User: The target is the exonuclease domain of human ISG20L2 (UniProt Q9H9L3), and the binder is an antibody Fv.

Target sequence: PRKMVAIDCEMVGTGPKGHVSSLARCSIVNYNGDVLYDEYILPPCHIVDYRTRWSGIRKQHMVNATPFKIARGQILKILTGKIVVGHAIHNDFKALQYFHPKSLTRDTSHIPPLNRKADCPENATMSLKHLTKKLLNRDIQVGKSGHSSVEDAQATMELYKLVEVEWEEHLARNPP

Starting design: VH: QVQLVQSGAEVKKPGASVKVSCKASGYTFTDYYMHWVRQAPGQGLEWVGWINPDSGGTFYAQKFRGRVTMTRDTSISTAYMELSRLRSDDTAVYYCARGDWSYGYEFDLWGRGTLVTVSS VL: QAVLTQPPSVSGAPGQRVTISCTGSSSNIGAGYDVHWYQQLPGTAPKLLIYDNSNRPSGVPDRFSGSKSGTSASLAITGLQAEDEADYYCQSYDSSLSAWVFGGGTQLTVL

This is the structural model for those sequences.
């Protein structure tokens, strides 16, 4: 059996008018929710919009942040060969400039049985906050200080565990 | 109709540069990575790099770093590949090919190719 | 030298079955990355034939099939027809190179 990790990233705005999303924090937890990686990351280009209300990233976090190229290498070493769980995870991989095998990727925003457990339409894209409140009775992303990628990664792993047996069996019968 | 239309054949001398264009139609240009792949006469396929048309971000195969530049113009749904300091072994057909940037690793749509001939 | 290894040529008579192998390594196919297959008819661009190891795009006949096991993949063509005469390439992603990688290509001759 392959090892499983959950990932969550926070992005800042770069490029023209700050519209490009660039990686500024990444957290990775193991199956039990223990933190394997949690770093602030300095994008390789100028930050136009810290997006602090959602990202939690402030200018002071960038002073000693790990340069993107170095952080990317560290993160990819952790992800390689593992089942990686995330919420709308394609955005995290895009920010990492990384392509993880489809067969080893789990996206909690696209798991119909998880939506069903939350009394949500099976094909709807539900927020991590909503699913976590409904299924784990826990509030995340509270306040105006921005999201915690550690908290979000931990919540994502716990949500996946609720459907893990069913969904792993489904994927075995219906390879992606 | 969903298609990629490439610029015409080019003949260049060693040391020159070439810029090949690839115009997308029939789909949302910024939803897919654009890849460039070349094929020397009688040889196999060789991946050159990708551009994300949404962000303008690029990644090049190691062999081409320092000589290739990929750009795009989203207002006309067109991707470009420029290869500089051309050598005779750069003679090849250059293809653009679309890949899904979310989960797609397959190239499901290809241009017809642009022959670039480098001769002294 | 190609990262993925394919036989340079295979041949078969009309109606027969042929297979084309694609051998990778622990950094590509063995790392769990899917294999895709492309058909290239003479003088034309490659065309997606098989994606995600075994899926056929619309319009590809069911006599084309693919599989993956371990570090290798295979393309099978049954009921071989003259129009199948083409070059065939496998493709995957290699995490150590951070690159899409192709096999060297296999020339299929229909006898």

Which site are we looking at?

Reply: The site combines helix, strand and loop residues, with a mix of charged, polar and nonpolar side chains. All structures and binding outcomes here are computational estimates, not measurements. HC and LC mark the binder's heavy and light chains, each numbered sequentially.

User: Trial 1 makes HC Y33W/W101Y. What happens?

Reply: Computed binding stays as poor as in the starting design, which is our reference, meaning the best design so far. These mutations exchange aromatic rings in CDR-H1 and CDR-H3, but neither design can be placed reliably on the target, so there are no contacts to compare.

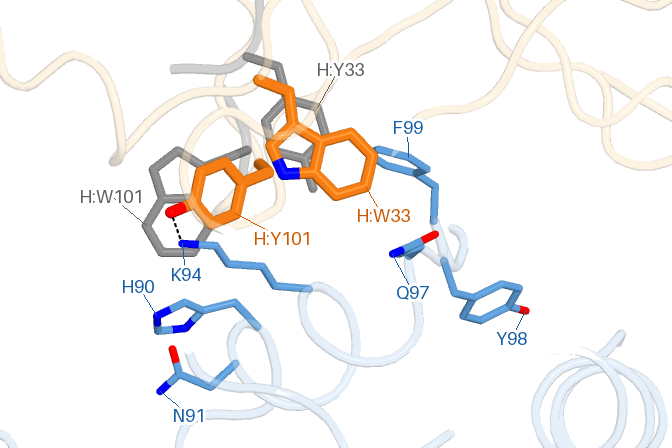
HC Y33W/W101Y is shown with old side chains in gray, new ones in orange and target residues, including K94, Q97 and F99, in blue. Here and below, any dashes link polar atoms that lie close in one sampled model; the text follows the consensus of the predictions, so the two can differ.

User: What about HC S55A with LC A31Y/G32F in trial 2?

Reply: The prediction is equally poor. Removing a CDR-H2 hydroxyl and adding two rings to CDR-L1 still gives no dependable binding geometry. The starting design remains the reference.

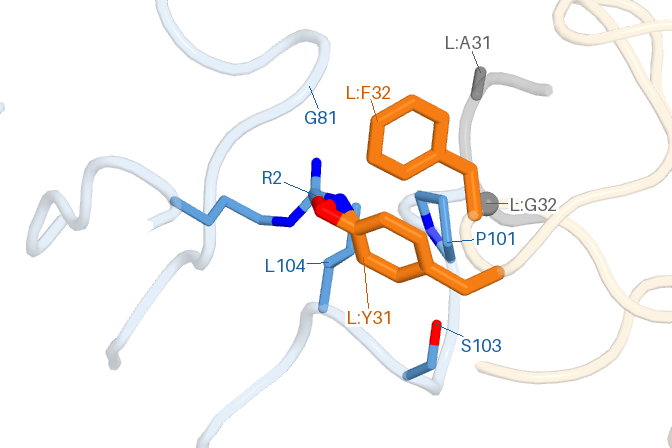
LC A31Y/G32F is shown with target R2, P101, S103 and L104.

User: Trial 3 combines HC N52D/R65E with LC S98E. How does it fare?

Reply: Computed binding goes up sharply, and this becomes the reference. Where the placement was uncertain, HC D52 in CDR-H2 now forms a salt bridge with target K94, and LC E98 in CDR-L3 forms one with target R72. HC E65, in the framework, has no consistent contact. Pairing acids with two basic residues plausibly anchors the antibody, though no single mutation can take the credit.

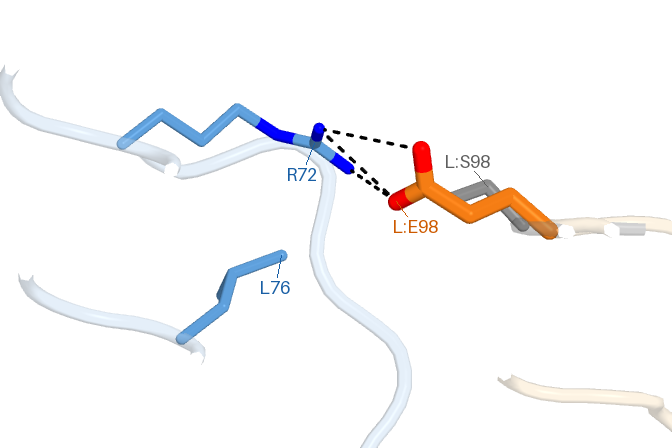
LC S98E is shown with target R72 and L76.

User: And trial 4, HC E65R/W101Y with LC G32D?

Reply: Computed binding probably goes down, so the reference stays. HC position 65 has no stable contact in either form, and either ring at HC position 101 rests against target K94. LC G32 only grazes target P101 and S103, whereas the aspartate forms a salt bridge with target R2 and meets L104. The antibody also shifts on the target, so the new charge pair may come at a cost elsewhere.

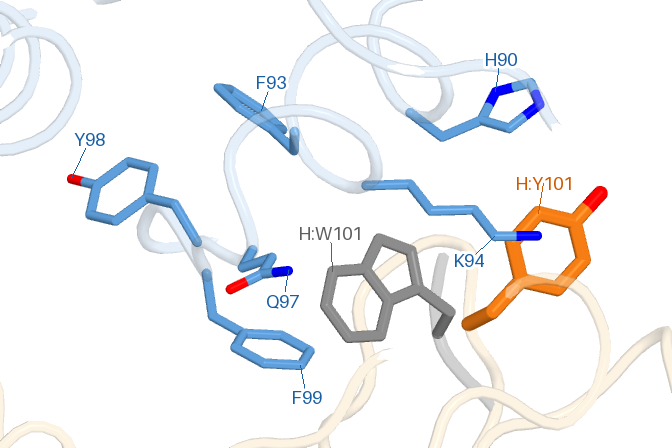
HC W101Y is shown with target H90, K94 and F99.

User: Trial 5 is HC E65R/W101Y alone. What is the outcome?

Reply: This too is predicted to be damaging, with some doubt, and is not kept. Tyrosine lies against target K94 as tryptophan does, and HC R65 finds no regular partner, so the contacts do not explain it. Restoring positive charge might be unfavorable against a basic site, but the two mutations are not separated.

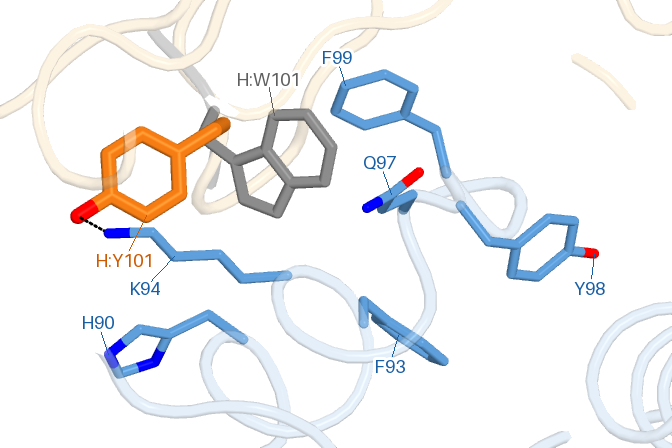
HC W101Y is shown with target F93, K94 and Q97.

User: What do HC W101Y/Y103W and LC S95Y do in trial 6?

Reply: They are predicted to be advantageous together, and all three enter the reference. HC Y101 keeps the contact with target K94 and adds a hydrogen bond to it. In CDR-L3, LC Y95 reaches target T80, where serine had no lasting contact. In CDR-H3, HC W103 only brushes target F99 and K102, giving up tyrosine's packing against K102 and T105. The added contacts may outweigh that loss.

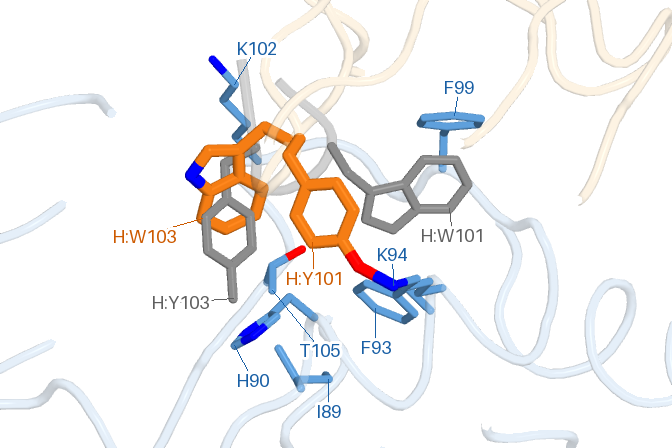
HC W101Y/Y103W is shown with target K94, F99, K102 and T105.

User: How about trial 7, HC E65Q/W103Y?

Reply: Computed binding is about level, and the reference is unchanged. HC Y103 replaces tryptophan's light touches with a backbone hydrogen bond to target K102. HC Q65, like the glutamate, makes no persistent contact, and the result suggests that a negative charge there is dispensable.

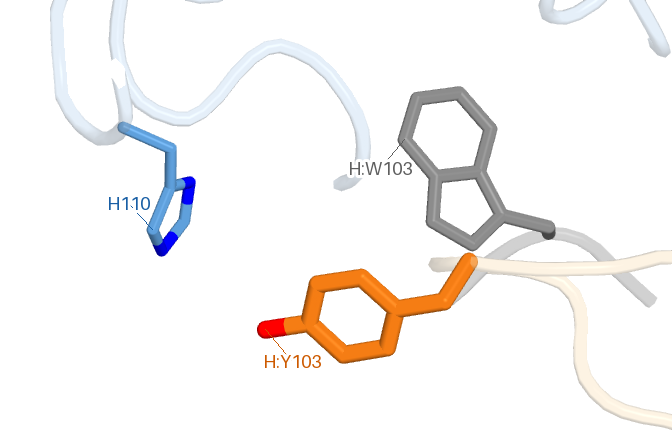
HC W103Y is shown with target H110, with the old binder laid onto the new pose.

User: Trial 8 makes HC D54N/S102T/W103Y. What follows?

Reply: Computed binding goes down steeply, and the set is dropped. In CDR-H2, HC D54N loses a salt bridge with target K94, while in CDR-H3, HC S102T loses a faint contact with target H90. This happens even though HC Y103 lies against target F93, F99, K102 and T105, with a backbone hydrogen bond to K102, and LC D52 also meets that lysine. Since HC W103Y is tolerated in trial 7, suspicion falls on the lost charge, the branched threonine or both.

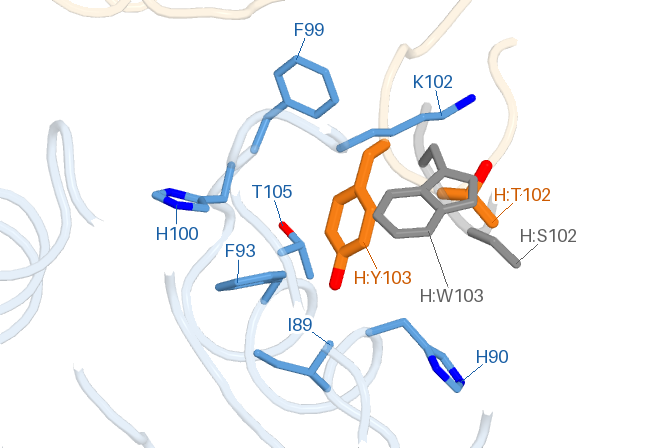
HC S102T/W103Y is shown with target H90, F93, F99, K102 and T105.

User: What comes of HC Y105D with LC Y33V in trial 9?

Reply: The pair is predicted to be severely damaging and is not kept. In the reference, HC Y105 in CDR-H3 sits against target F99 and K102 and hydrogen bonds to the H100 backbone. LC Y33 in CDR-L1 covers target F99, H100 and P101 and bonds to the F99 backbone. With both replaced, no reliable placement remains. Aspartate and valine probably lack the reach and ring surface to hold this loop.

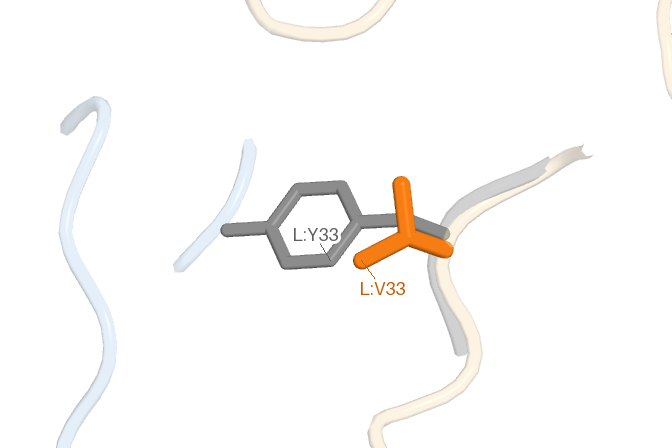
LC Y33V is shown with the old binder laid onto the new pose and no target residue close enough to draw.

User: Trial 10 is HC G57T/W103Y with LC Y95F. How does it compare?

Reply: It is predicted to be tolerated, with no clear gain, so the reference stands. HC T57 in CDR-H2 adds a contact with target Q97, and HC Y103 meets target H90 in place of tryptophan's glancing contacts. LC F95 still touches target T80, so that contact needs no hydroxyl. HC Y33 gains packing against target K94 while HC D54 loses its salt bridge, suggesting that this bridge can sometimes be compensated for.

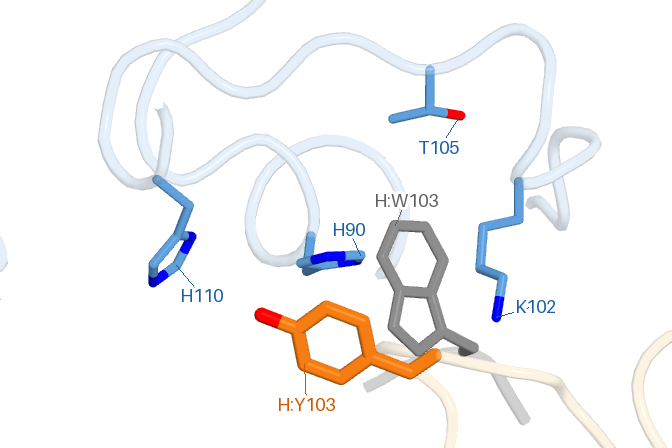
HC W103Y is shown with target H90, K102, T105 and H110.

User: And HC W103Y with LC D34E/Y95I, in trial 11?

Reply: Computed binding goes up, making this the reference. Unlike the loosely engaged tryptophan, HC Y103 settles against target I89, K102, T105 and D107 and hydrogen bonds to D107. In CDR-L1, LC D34 only skims target K102, but glutamate, one carbon longer, lies against it and bonds to the backbone of K102 and S103. LC I95 keeps target T80 and adds Y98. Earlier sets containing HC W103Y bring no gain, so the LC mutations probably contribute, perhaps partly by helping to seat that tyrosine.

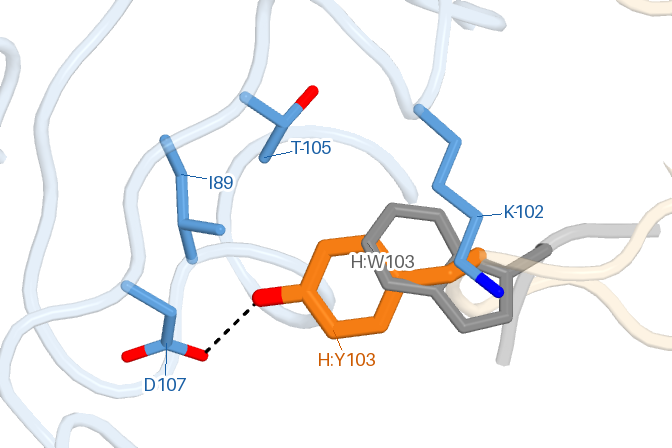
HC W103Y is shown with target I89, K102, T105 and D107.

User: Trial 12 pairs HC Y33Q with LC E98D. What is predicted?

Reply: Computed binding goes far down, so neither is kept. HC Q33 still touches target F99, and LC D98 still pairs with target R72. Elsewhere, HC S55 gains a hydrogen bond to target Q97, and HC F59 meets target R72 and Q97. However, HC S102 loses target H90, and LC G32 loses its backbone hydrogen bond to target S103. The shorter acid may pull the interface out of register, or glutamine may be a poor substitute for a ring.

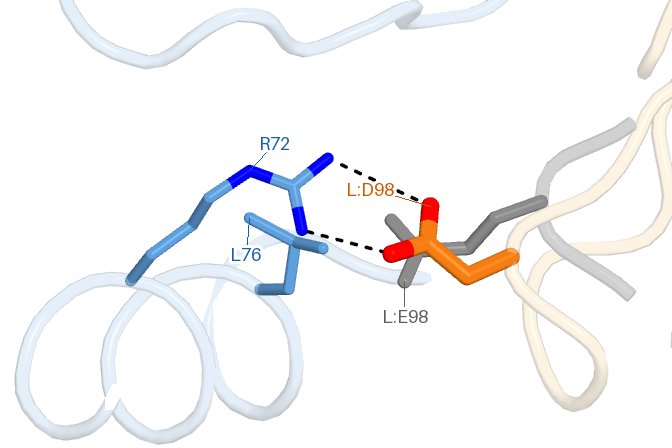
LC E98D is shown with target R72 and L76.

User: What about trial 13, HC D100G with LC E34D/I95S?

Reply: It is predicted to be highly damaging, and the reference holds. The antibody no longer has a trustworthy placement. The shorter LC residues presumably give up glutamate's bonds to the target K102 and S103 backbone and isoleucine's packing against T80 and Y98. HC D100 has no regular target contact, but glycine there could loosen CDR-H3.

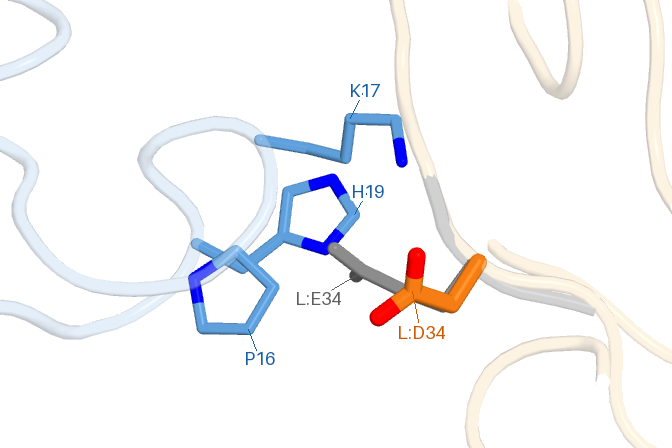
LC E34D is shown with target P16, K17 and H19, with the old binder laid onto the new pose.

User: Trial 14 combines HC Y105W with LC E34D/I95S. What happens?

Reply: Computed binding again goes down a long way, and the set is discarded. LC D34 loses the backbone bonds and scarcely reaches target K102, while LC S95 loses target T80 and Y98. HC W105 spreads from target F99 onto H100 and K102 but lacks tyrosine's bond to the H100 backbone. A new salt bridge from HC E106 to target K102 does not rescue the design. The LC pair appears in two large losses, which implicates it without isolating it.

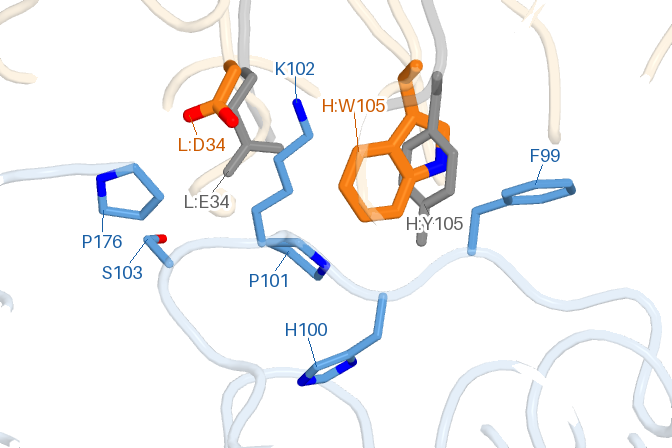
HC Y105W and LC E34D are shown with target F99, H100, K102 and S103.

User: How does trial 15, HC D31N with LC H36Y, fare?

Reply: Computed binding is essentially unchanged, so the reference stays. Neither residue at HC position 31 in CDR-H1 engages the target consistently. In CDR-L1, LC Y36 just reaches target K102, where histidine had no stable contact. HC Y105 and LC D52 add packing against target K102, and LC E34 against target P101, without evident benefit.

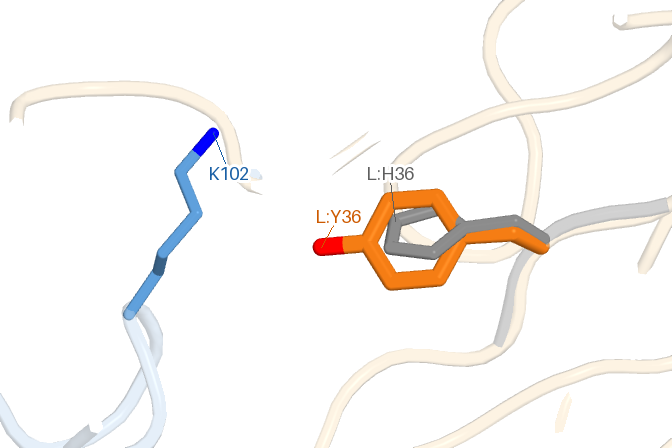
LC H36Y is shown with target K102.

User: Which design is best overall?

Reply: The design from trial 11 has a confidently modelled interface and far better computed binding than the start. It carries HC N52D/R65E/W101Y and LC D34E/S95I/S98E, with HC position 103 back at its original tyrosine.

Final design: VH: QVQLVQSGAEVKKPGASVKVSCKASGYTFTDYYMHWVRQAPGQGLEWVGWIDPDSGGTFYAQKFEGRVTMTRDTSISTAYMELSRLRSDDTAVYYCARGDYSYGYEFDLWGRGTLVTVSS VL: QAVLTQPPSVSGAPGQRVTISCTGSSSNIGAGYEVHWYQQLPGTAPKLLIYDNSNRPSGVPDRFSGSKSGTSASLAITGLQAEDEADYYCQSYDISLEAWVFGGGTQLTVL

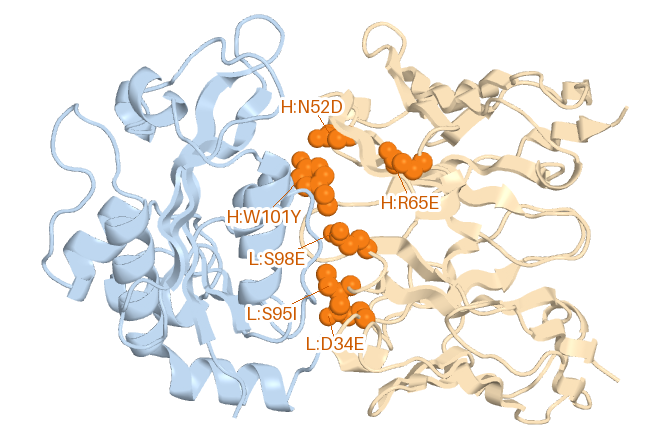
The whole final complex is shown with the target in pale blue, the binder in pale orange and side chains that differ from the start as orange spheres.

User: What does this target want from a binder?

Reply: The predictions favor aromatic side chains around target F99, supplied by HC Y33, W50 and Y105 and LC Y33, Y93 and W100. Tyrosine seems especially suited to HC 105 and LC 33, where it both packs and bonds to the target backbone.

They also favor acids facing the target's basic residues: HC D52 and D54 at K94, LC E98 at R72, and LC D52 at K102. Reach appears to matter too, with LC E34 bonding to the target K102 and S103 backbone and nonpolar LC I95 spanning target T80 and Y98. HC Y101 rests against target K94, and HC Y103 adds packing and a hydrogen bond at target D107.

The predictions disfavor combinations that strip rings from around target F99, shorten the glutamates at LC 34 or 98, shrink LC 95 to serine, or neutralize HC D54 while branching HC 102. These lessons come from grouped mutations, so each residue's share is uncertain. Extra contacts elsewhere do not reliably raise computed binding, so avoid trading this aromatic core and its surrounding acids for them.